Student: A proline in a proline-rich loop stands out at this site on a Streptomyces nuclear transport factor 2 family protein. The binder is an antibody Fv.

Target: MSDAVLPDWFAHALEGFTAGDMERFVKIYHPDAVHEFPIGPAPAPERLEGREAIGEYLKSVPERGKFDAIDVLSVRDMGSNPQAEGELVIEAQGRGAFHDGTPFETRYVWFVKHQDRQVRNFREYVTLRLSELPD

Starting design: VH: QVQLVQSGSELKKPGASVRISCKASGYTDKFSVTNWVRQAPGQGLEWMGWIRVYDGKPTYAQAFTGRFVFSLDTSVNTAYLQINSLEAGDTAVYYCARIQFIFIIPLRYWGQGTLVTVSS VL: QSALTQPPSASGSPGQSVTISCTGTSSDIELYLYISWYQQHPGSAPKLIIYEFRKRRSGVPDRFSGSKSGNTASLTVSGLQAEDEADYYCSSWGEDNTFVFGGGTKLTVL

Predicted structure:
């Protein structure tokens, strides 16, 4: 099975996420972009409107812990419309630890609408589980 | 490490109001929730609800949708529980508790508890 | 509003194992993946010891273990010690955006 290739601008930004450089990831959003969590844990925001709100959320992530890796499992390119707006569907998984040493694992499905190398809509389905620590 | 420090015990008469504070310190996640939990003397734990730190949106358990008001002062990282029109049955220890992150719900961090005694 | 049932008490002698059950009424067995256990000594706040039904919080002795079967979660305390005498509560998701505690179990070390 052949998957599409993750665009360079998105892959580069994603590396910032694992390095704790959230500004790199925030910068790929269009100023009016929307980030959604349609099925997130109950305390989570359901929707973040605008790059400023998205940036506030994303910059809080490294304050809680550190990702050791985010692995892209698959990429599907859904094609472009006549205005060159594209859509990607991305499966990914992450692992890391909170600052107190508690390990975690994440699994993602991302629906990313993009234009001109900027994210216009990011729809994120995520599960997060605490990994068991060895005794 | 998050520490939650609650205000001191209160002795009140029926019909009065009380406000309990819960100040968070140490590493805190502004995208967290603060839970409130009641424990009447000799009884079990009872979840009252939570308040989302980032937007102040409360969620109350059904039994607590009246006289109980959650609020925040984010400038001092403090959550509040106000109980209006106190009744003798409100005598209990009230705990605040925080989840670690918005995607993980176990109540990892607990305050020391605040005893409210309501007597005539 | 409680949907989690625990025995009100349990007991064992030092060195024995004791198992405390937590039985829900929901047929949605995925809710039982999110069972957590709390220990509360007299005069103290509750303390999280187990999450995601079997995962031990950092610093909790390995004699505490969690399991589940169907709609019942279990906390097992092996090698029972005097300091294990406490109240134990399970918890899980309730309805959307809600949280549920079990009624609690008083564990006595004889």
């Amino acid at each position: 099975m052949s998957d599409a290739v993750l665009p360079d601008w998105f892959a580069h930004a994603l590396e910032g996420f694992t390095a704790g450089d959230m500004e790199r990831f925030v910068k790929i959003y269009h100023p009016d972009a929307v980030h959604e969590f349609p099925i997130g844990p109950a305390p989570a925001p359901e929707r973040l409107e605008g790059r400023e709100a998205i940036g506030e959320y994303l910059k809080s992530v490294p304050e809680r812990g550190k990702f050791d890796a985010i692995d892209v499992l698959s990429v599907r390119d859904m094609g472009s419309n006549p205005q060159a707006e594209g859509e990607l569907v991305i499966e990914a998984q992450g692992r890391g630890a909170f600052h107190d040493g508690t390990p975690f694992e994440t699994r993602y499905v991302w629906f990313v609408k993009h234009q001109d190398r900027q994210v216009r809509n990011f729809r994120e389905y995520v599960t997060l589980r605490l990994s068991e620590l060895p005794d | 490490q998050v520490q939650l420090v609650q205000s001191g015990s209160e002795l009140k008469k029926p019909g009065a109001s009380v406000r309990i504070s819960c100040k968070a310190s140490g590493y805190t996640d502004k995208f967290s929730v603060t839970n409130w939990v009641r424990q009447a003397p000799g009884q079990g734990l009872e979840w009252m609800g939570w308040i989302r730190v980032y937007d102040g949106k409360p969620t109350y358990a059904q039994a607590f949708t009246g006289r109980f008001v959650f609020s925040l002062d984010t400038s001092v990282n403090t959550a509040y529980l106000q109980i209006n029109s106190l009744e003798a049955g409100d005598t209990a220890v009230y705990y605040c508790a925080r989840i670690q992150f918005i995607f993980i719900i176990p109540l990892r961090y607990w305050g020391q508890g605040t005893l409210v005694t309501v007597s005539s | 509003q409680s949907a989690l049932t625990q025995p009100p008490s349990a007991s064992g002698s030092p060195g024995q194992s004791v198992t405390i059950s937590c039985t829900g009424t929901s047929s949605d067995i995925e809710l039982y993946l999110y069972i957590s256990w709390y220990q509360q000594h007299p005069g103290s706040a509750p303390k999280l010891i187990i999450y995601e039904f079997r995962k031990r919080r950092s610093g909790v002795p390995d004699r505490f273990s969690g399991s589940k079967s169907g709609n019942t979660a279990s906390l097992t305390v092996s090698g029972l010690q005097a300091e294990d005498e406490a109240d134990y509560y399970c918890s899980s998701w309730g309805e959307d955006n809600t949280f549920v505690f079990g009624g609690g179990t008083k564990l006595t070390v004889l």

Tutor: That is Pro43, touched by VH Val33, Trp50 and Arg52. Numbering is sequential along each chain, and residues without a VH or VL label belong to the target. Every structure and outcome here is computed rather than measured.

Student: Would you expect VH Phe101Asn with VL Lys55Phe to help engagement?

Tutor: Yes, the predicted gain is large, and this mutant becomes the template. VL Phe55 trades lysine's backbone hydrogen bond to Leu130 for packing against Leu130, Ser131 and Leu133, plausibly because a ring suits those leucines. In CDR-H3, VH Asn101 keeps the contact with Arg64 but loses Phe98. Either substitution could be responsible.

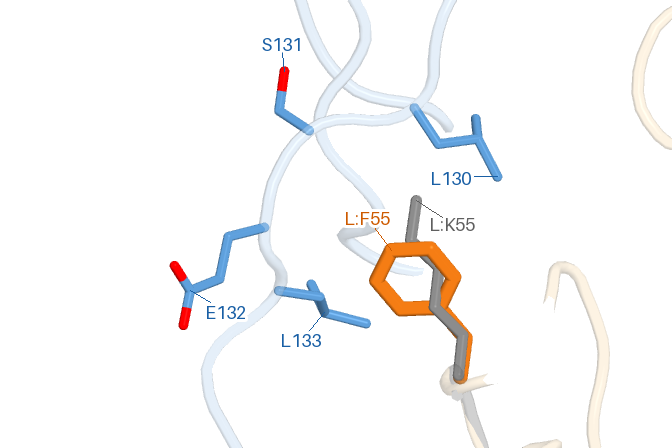
VL Lys55Phe beside Leu130 and Leu133, with the old binder overlaid on the new pose, the old side chain gray, the new orange and target residues blue. Each close-up shows one of several predicted models, with close polar atoms joined by dashes; the discussion ignores those that don't recur across predictions.

Student: Does VH Ile102Phe with VL Arg54Lys improve binding?

Tutor: No, predicted binding is worse, so the template stays. VH Phe102 keeps Pro43, Ala44 and Tyr57 but loses Arg64, perhaps fitting less well than branched isoleucine. VL Lys54 gains a salt bridge to Glu132, yet the pair still falls short.

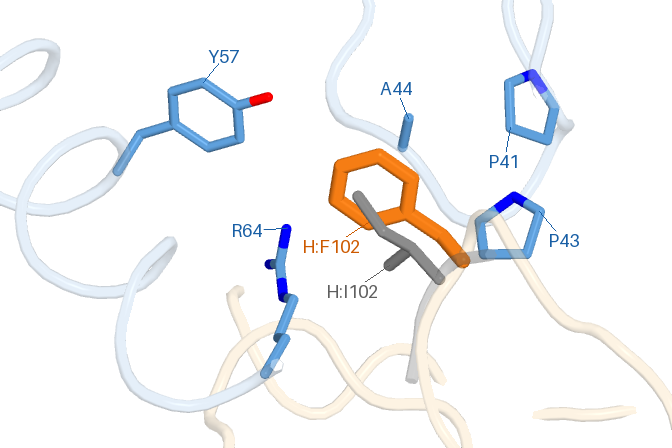
VH Ile102Phe among Pro43, Ala44, Tyr57 and Arg64.

Student: What does VH Ile104Leu with VL Arg54Lys do to affinity?

Tutor: It lowers predicted affinity. VH Leu104 adds Leu128 and Leu130 to its Phe98 contact, while VL Lys54 loses arginine's faint touch on the target. These contacts don't readily explain the decline.

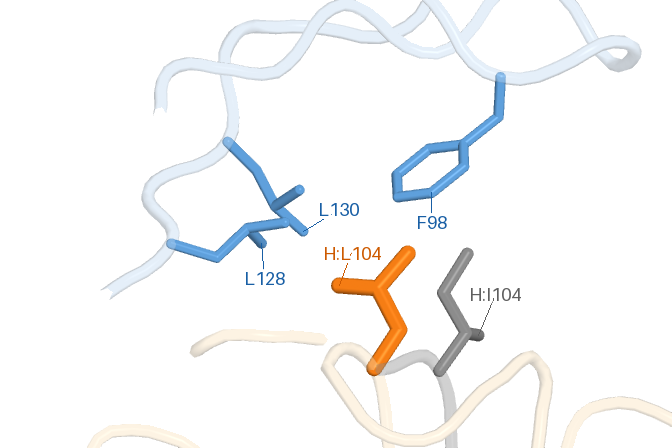
VH Ile104Leu near Phe98, Leu128 and Leu130.

Student: Imagine the template with VH Phe103Val and VL Phe55Leu. How does it compare?

Tutor: Its modelled affinity is lower. VH Val103 still meets Leu128, but VL Leu55 retains only Leu130. Smaller side chains probably cover less of this nonpolar surface.

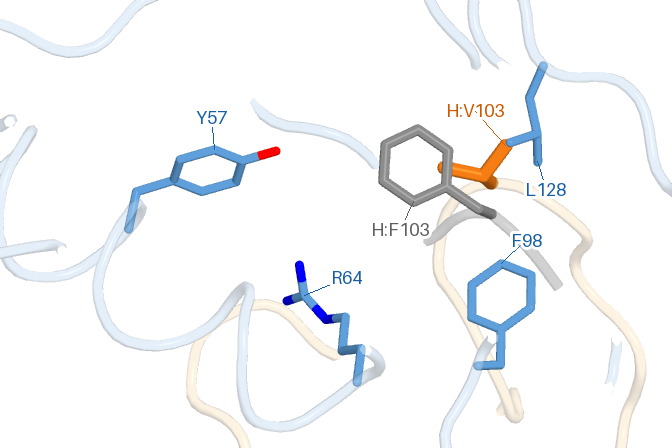
VH Phe103Val near Phe98 and Leu128.

Student: Is VH Thr34Met with VL Phe55Lys worth synthesizing for tighter binding?

Tutor: No, it is expected to bind worse. VH position 34 makes no lasting contact either way. The restored VL lysine leaves Leu130, Ser131 and Leu133 for Thr102 and a salt bridge with Asp100. The pose shifts, and VH Phe103 loses Leu128.

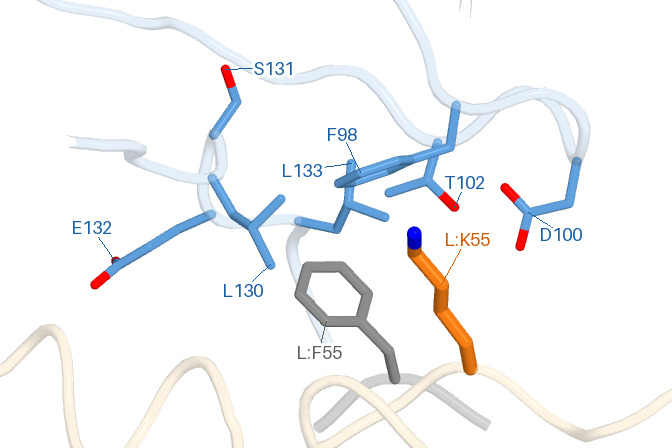
VL Phe55Lys with Asp100, Thr102 and Leu130.

Student: Is the interaction likely to be reinforced by VH Ile99Tyr with VH Asn101Leu?

Tutor: No, it is predicted to be badly undermined. The original side chains touch Pro43 and Arg64, respectively. Tyrosine might crowd the proline, but the mutant's placement is too uncertain to read contacts from.

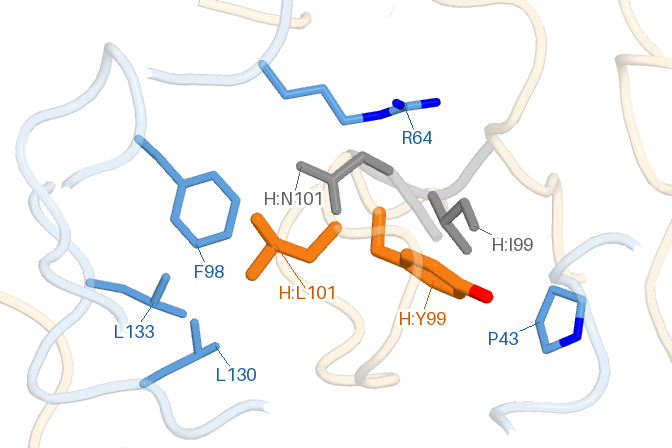
VH Ile99Tyr and VH Asn101Leu with Pro43, Arg64 and Phe98.

Student: Should VH Asp29Asn with VL Trp93Val help engagement?

Tutor: No, the prediction is that they hinder it. Without its charge, VH position 29 exchanges the Arg64 salt bridge for hydrogen bonds to Ser60 and the Glu56 backbone. VL Val93 loses tryptophan's packing on Ala42 and Pro43, and the binder shifts. Either loss could matter.

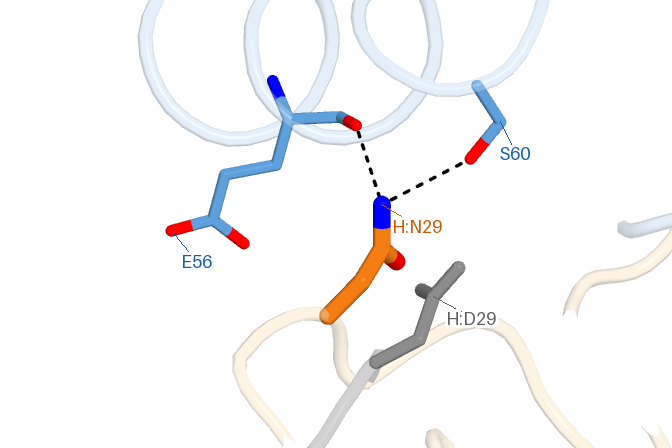
VH Asp29Asn near Glu56 and Ser60, with the old binder overlaid on the new pose.

Student: Does VH Tyr54Leu with VH Phe103Tyr make it bind better?

Tutor: No, predicted binding is far worse. VH Leu54 only grazes Pro45, where the ring rested. VH Tyr103 keeps Leu128 and hydrogen-bonds to Tyr57, but the pose moves and VH Ile102 loses Tyr57. The new bond may come at the expense of packing.

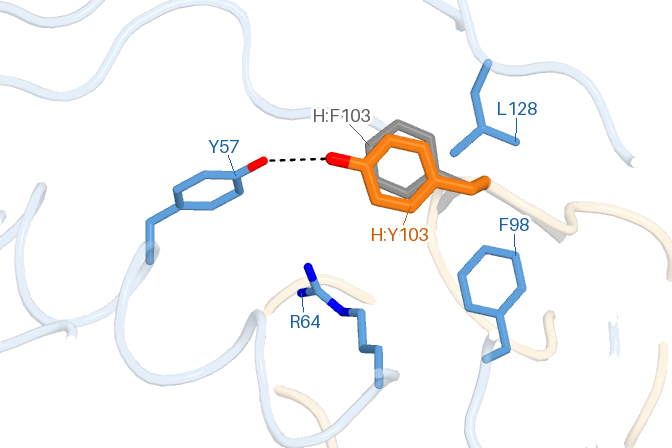
VH Phe103Tyr beside Tyr57 and Leu128.

Student: Tell me what VH Ser32Thr with VH Ile104Leu does to affinity.

Tutor: It raises predicted affinity greatly, giving a new template. VH Leu104 reaches Leu130 as well as Phe98. VH Thr32, like the serine, makes no stable contact, though nearby VH Thr28 takes over the Glu63 hydrogen bond from VH Tyr27. The same leucine fared worse alongside VL Arg54Lys, so the companion substitution seems to matter.

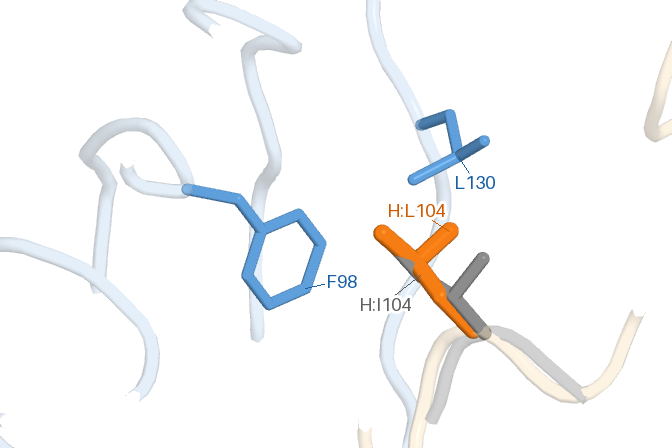
VH Ile104Leu between Phe98 and Leu130.

Student: How would VH Leu104Trp with VL Arg54Phe compare with that template?

Tutor: Computed affinity is much lower. VH Trp104 meets Leu128 instead of Phe98 and Leu130, perhaps too bulky for leucine's place. VL Phe54 cannot make the Glu132 salt bridge that arginine forms in this template.

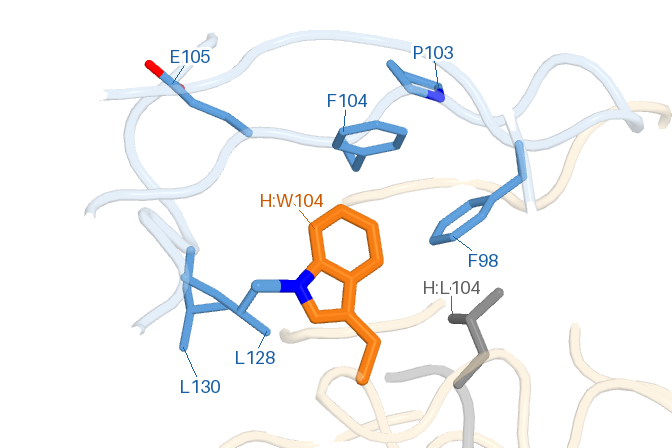
VH Leu104Trp near Phe98, Leu128 and Leu130.

Student: Is VH Phe103Met with VL Asn97Thr worth making?

Tutor: No, it is predicted to bind less well. Flexible VH Met103 keeps Leu128 but exchanges Pro41 for Phe98, while VL Thr97 preserves the Ala42 contact. A ring may span Pro41 and Leu128 better.

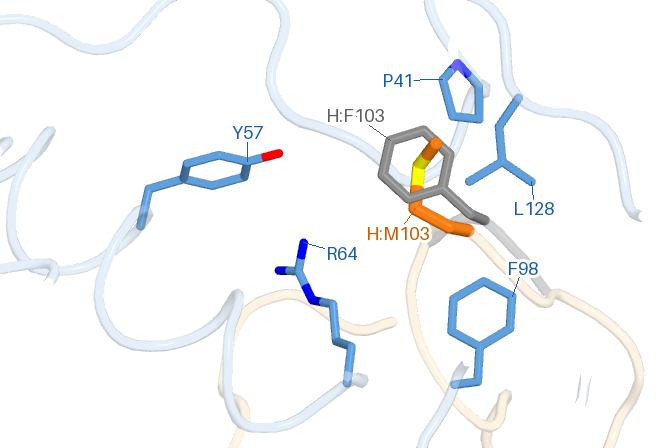
VH Phe103Met among Pro41, Phe98 and Leu128.

Student: Would VH Phe103Gly with VL Phe55Met reinforce the interaction?

Tutor: No, the modelled interaction is far weaker. VH Gly103, lacking a side chain, loses Pro41 and hardly reaches Leu128. VL Met55 merely brushes Leu130, losing Ser131 and Glu132. Removing both rings probably strips away substantial packing.

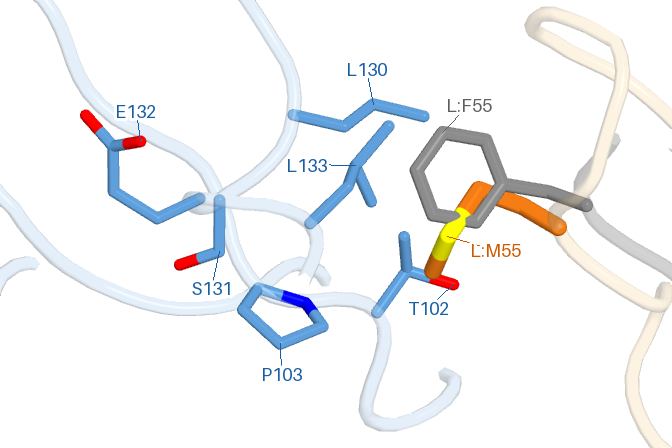
VL Phe55Met beside Leu130, Ser131 and Glu132.

Student: Would you expect VH Trp50Leu with VL Arg54Ser to help?

Tutor: No, predicted engagement falls. VH Leu50 no longer reaches Ala42 and Pro43, where tryptophan offers a broad face, and VL Ser54 forfeits the Glu132 salt bridge.

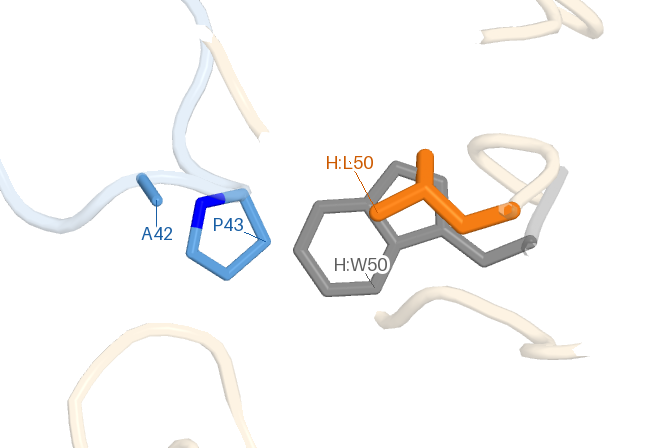
VH Trp50Leu near Ala42 and Pro43.

Student: Does VH Gln100Leu with VH Arg108Ser improve binding?

Tutor: No, predicted binding drops sharply. VH Leu100 touches Phe98 but cannot keep glutamine's hydrogen bond to Asp100. VH Arg108 has no persistent contact in the template, nor does serine, but removing a positive charge near Asp100 could contribute.

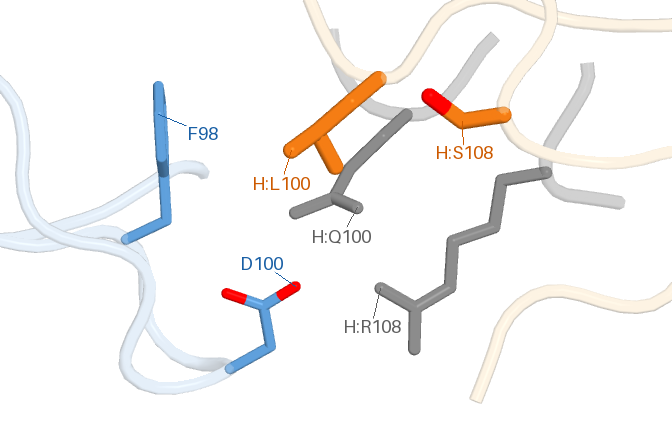
VH Gln100Leu and VH Arg108Ser with Phe98 and Asp100.

Student: What does VH Arg52Lys with VL Arg54Tyr do to affinity?

Tutor: It lowers predicted affinity greatly. VH Arg52 engages both Glu46 and the Ala44 backbone, whereas lysine turns to Pro43 and the Ala42 backbone. Charge alone seems insufficient without arginine's forked tip. VL Tyr54 also loses the Glu132 salt bridge.

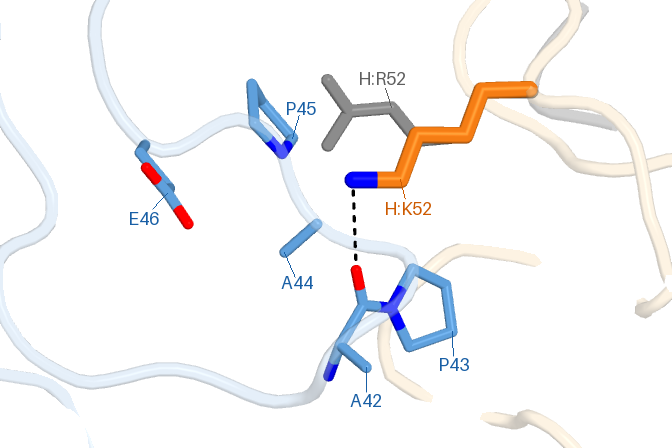
VH Arg52Lys along the loop from Ala42 to Glu46.

Student: Which design is best overall?

Tutor: The template carrying VH Ser32Thr, Phe101Asn and Ile104Leu with VL Lys55Phe. It is predicted to bind far better than the start, with a confidently modelled interface.

Final design: VH: QVQLVQSGSELKKPGASVRISCKASGYTDKFTVTNWVRQAPGQGLEWMGWIRVYDGKPTYAQAFTGRFVFSLDTSVNTAYLQINSLEAGDTAVYYCARIQNIFLIPLRYWGQGTLVTVSS VL: QSALTQPPSASGSPGQSVTISCTGTSSDIELYLYISWYQQHPGSAPKLIIYEFRFRRSGVPDRFSGSKSGNTASLTVSGLQAEDEADYYCSSWGEDNTFVFGGGTKLTVL

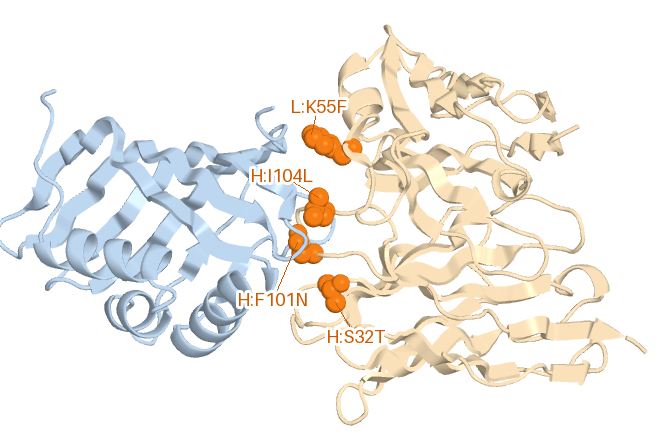
The final complex, with the target pale blue, the binder pale orange and substituted side chains as orange spheres.

Student: What does this target want from a binder?

Tutor: The predictions favor nonpolar packing bordered by polar partners, though paired substitutions leave individual contributions uncertain. The loop from Pro41 to Pro45 suits rings at VH Trp50, Tyr54 and Phe103, alongside branched VH Ile99 and Ile102. The Phe98, Leu128 and Leu130 surface suits VH Phe103, medium-sized VH Leu104 and aromatic VL Phe55.

Around these, the favored pairings are VH Arg52 with Glu46, VL Arg54 with Glu132, VH Gln100 with Asp100, and VH Asp29 and Asn101 with Arg64. The predictions discourage shrinking the contacting rings, enlarging VH positions 99, 102 or 104, and giving up those polar partners, even for a new contact elsewhere.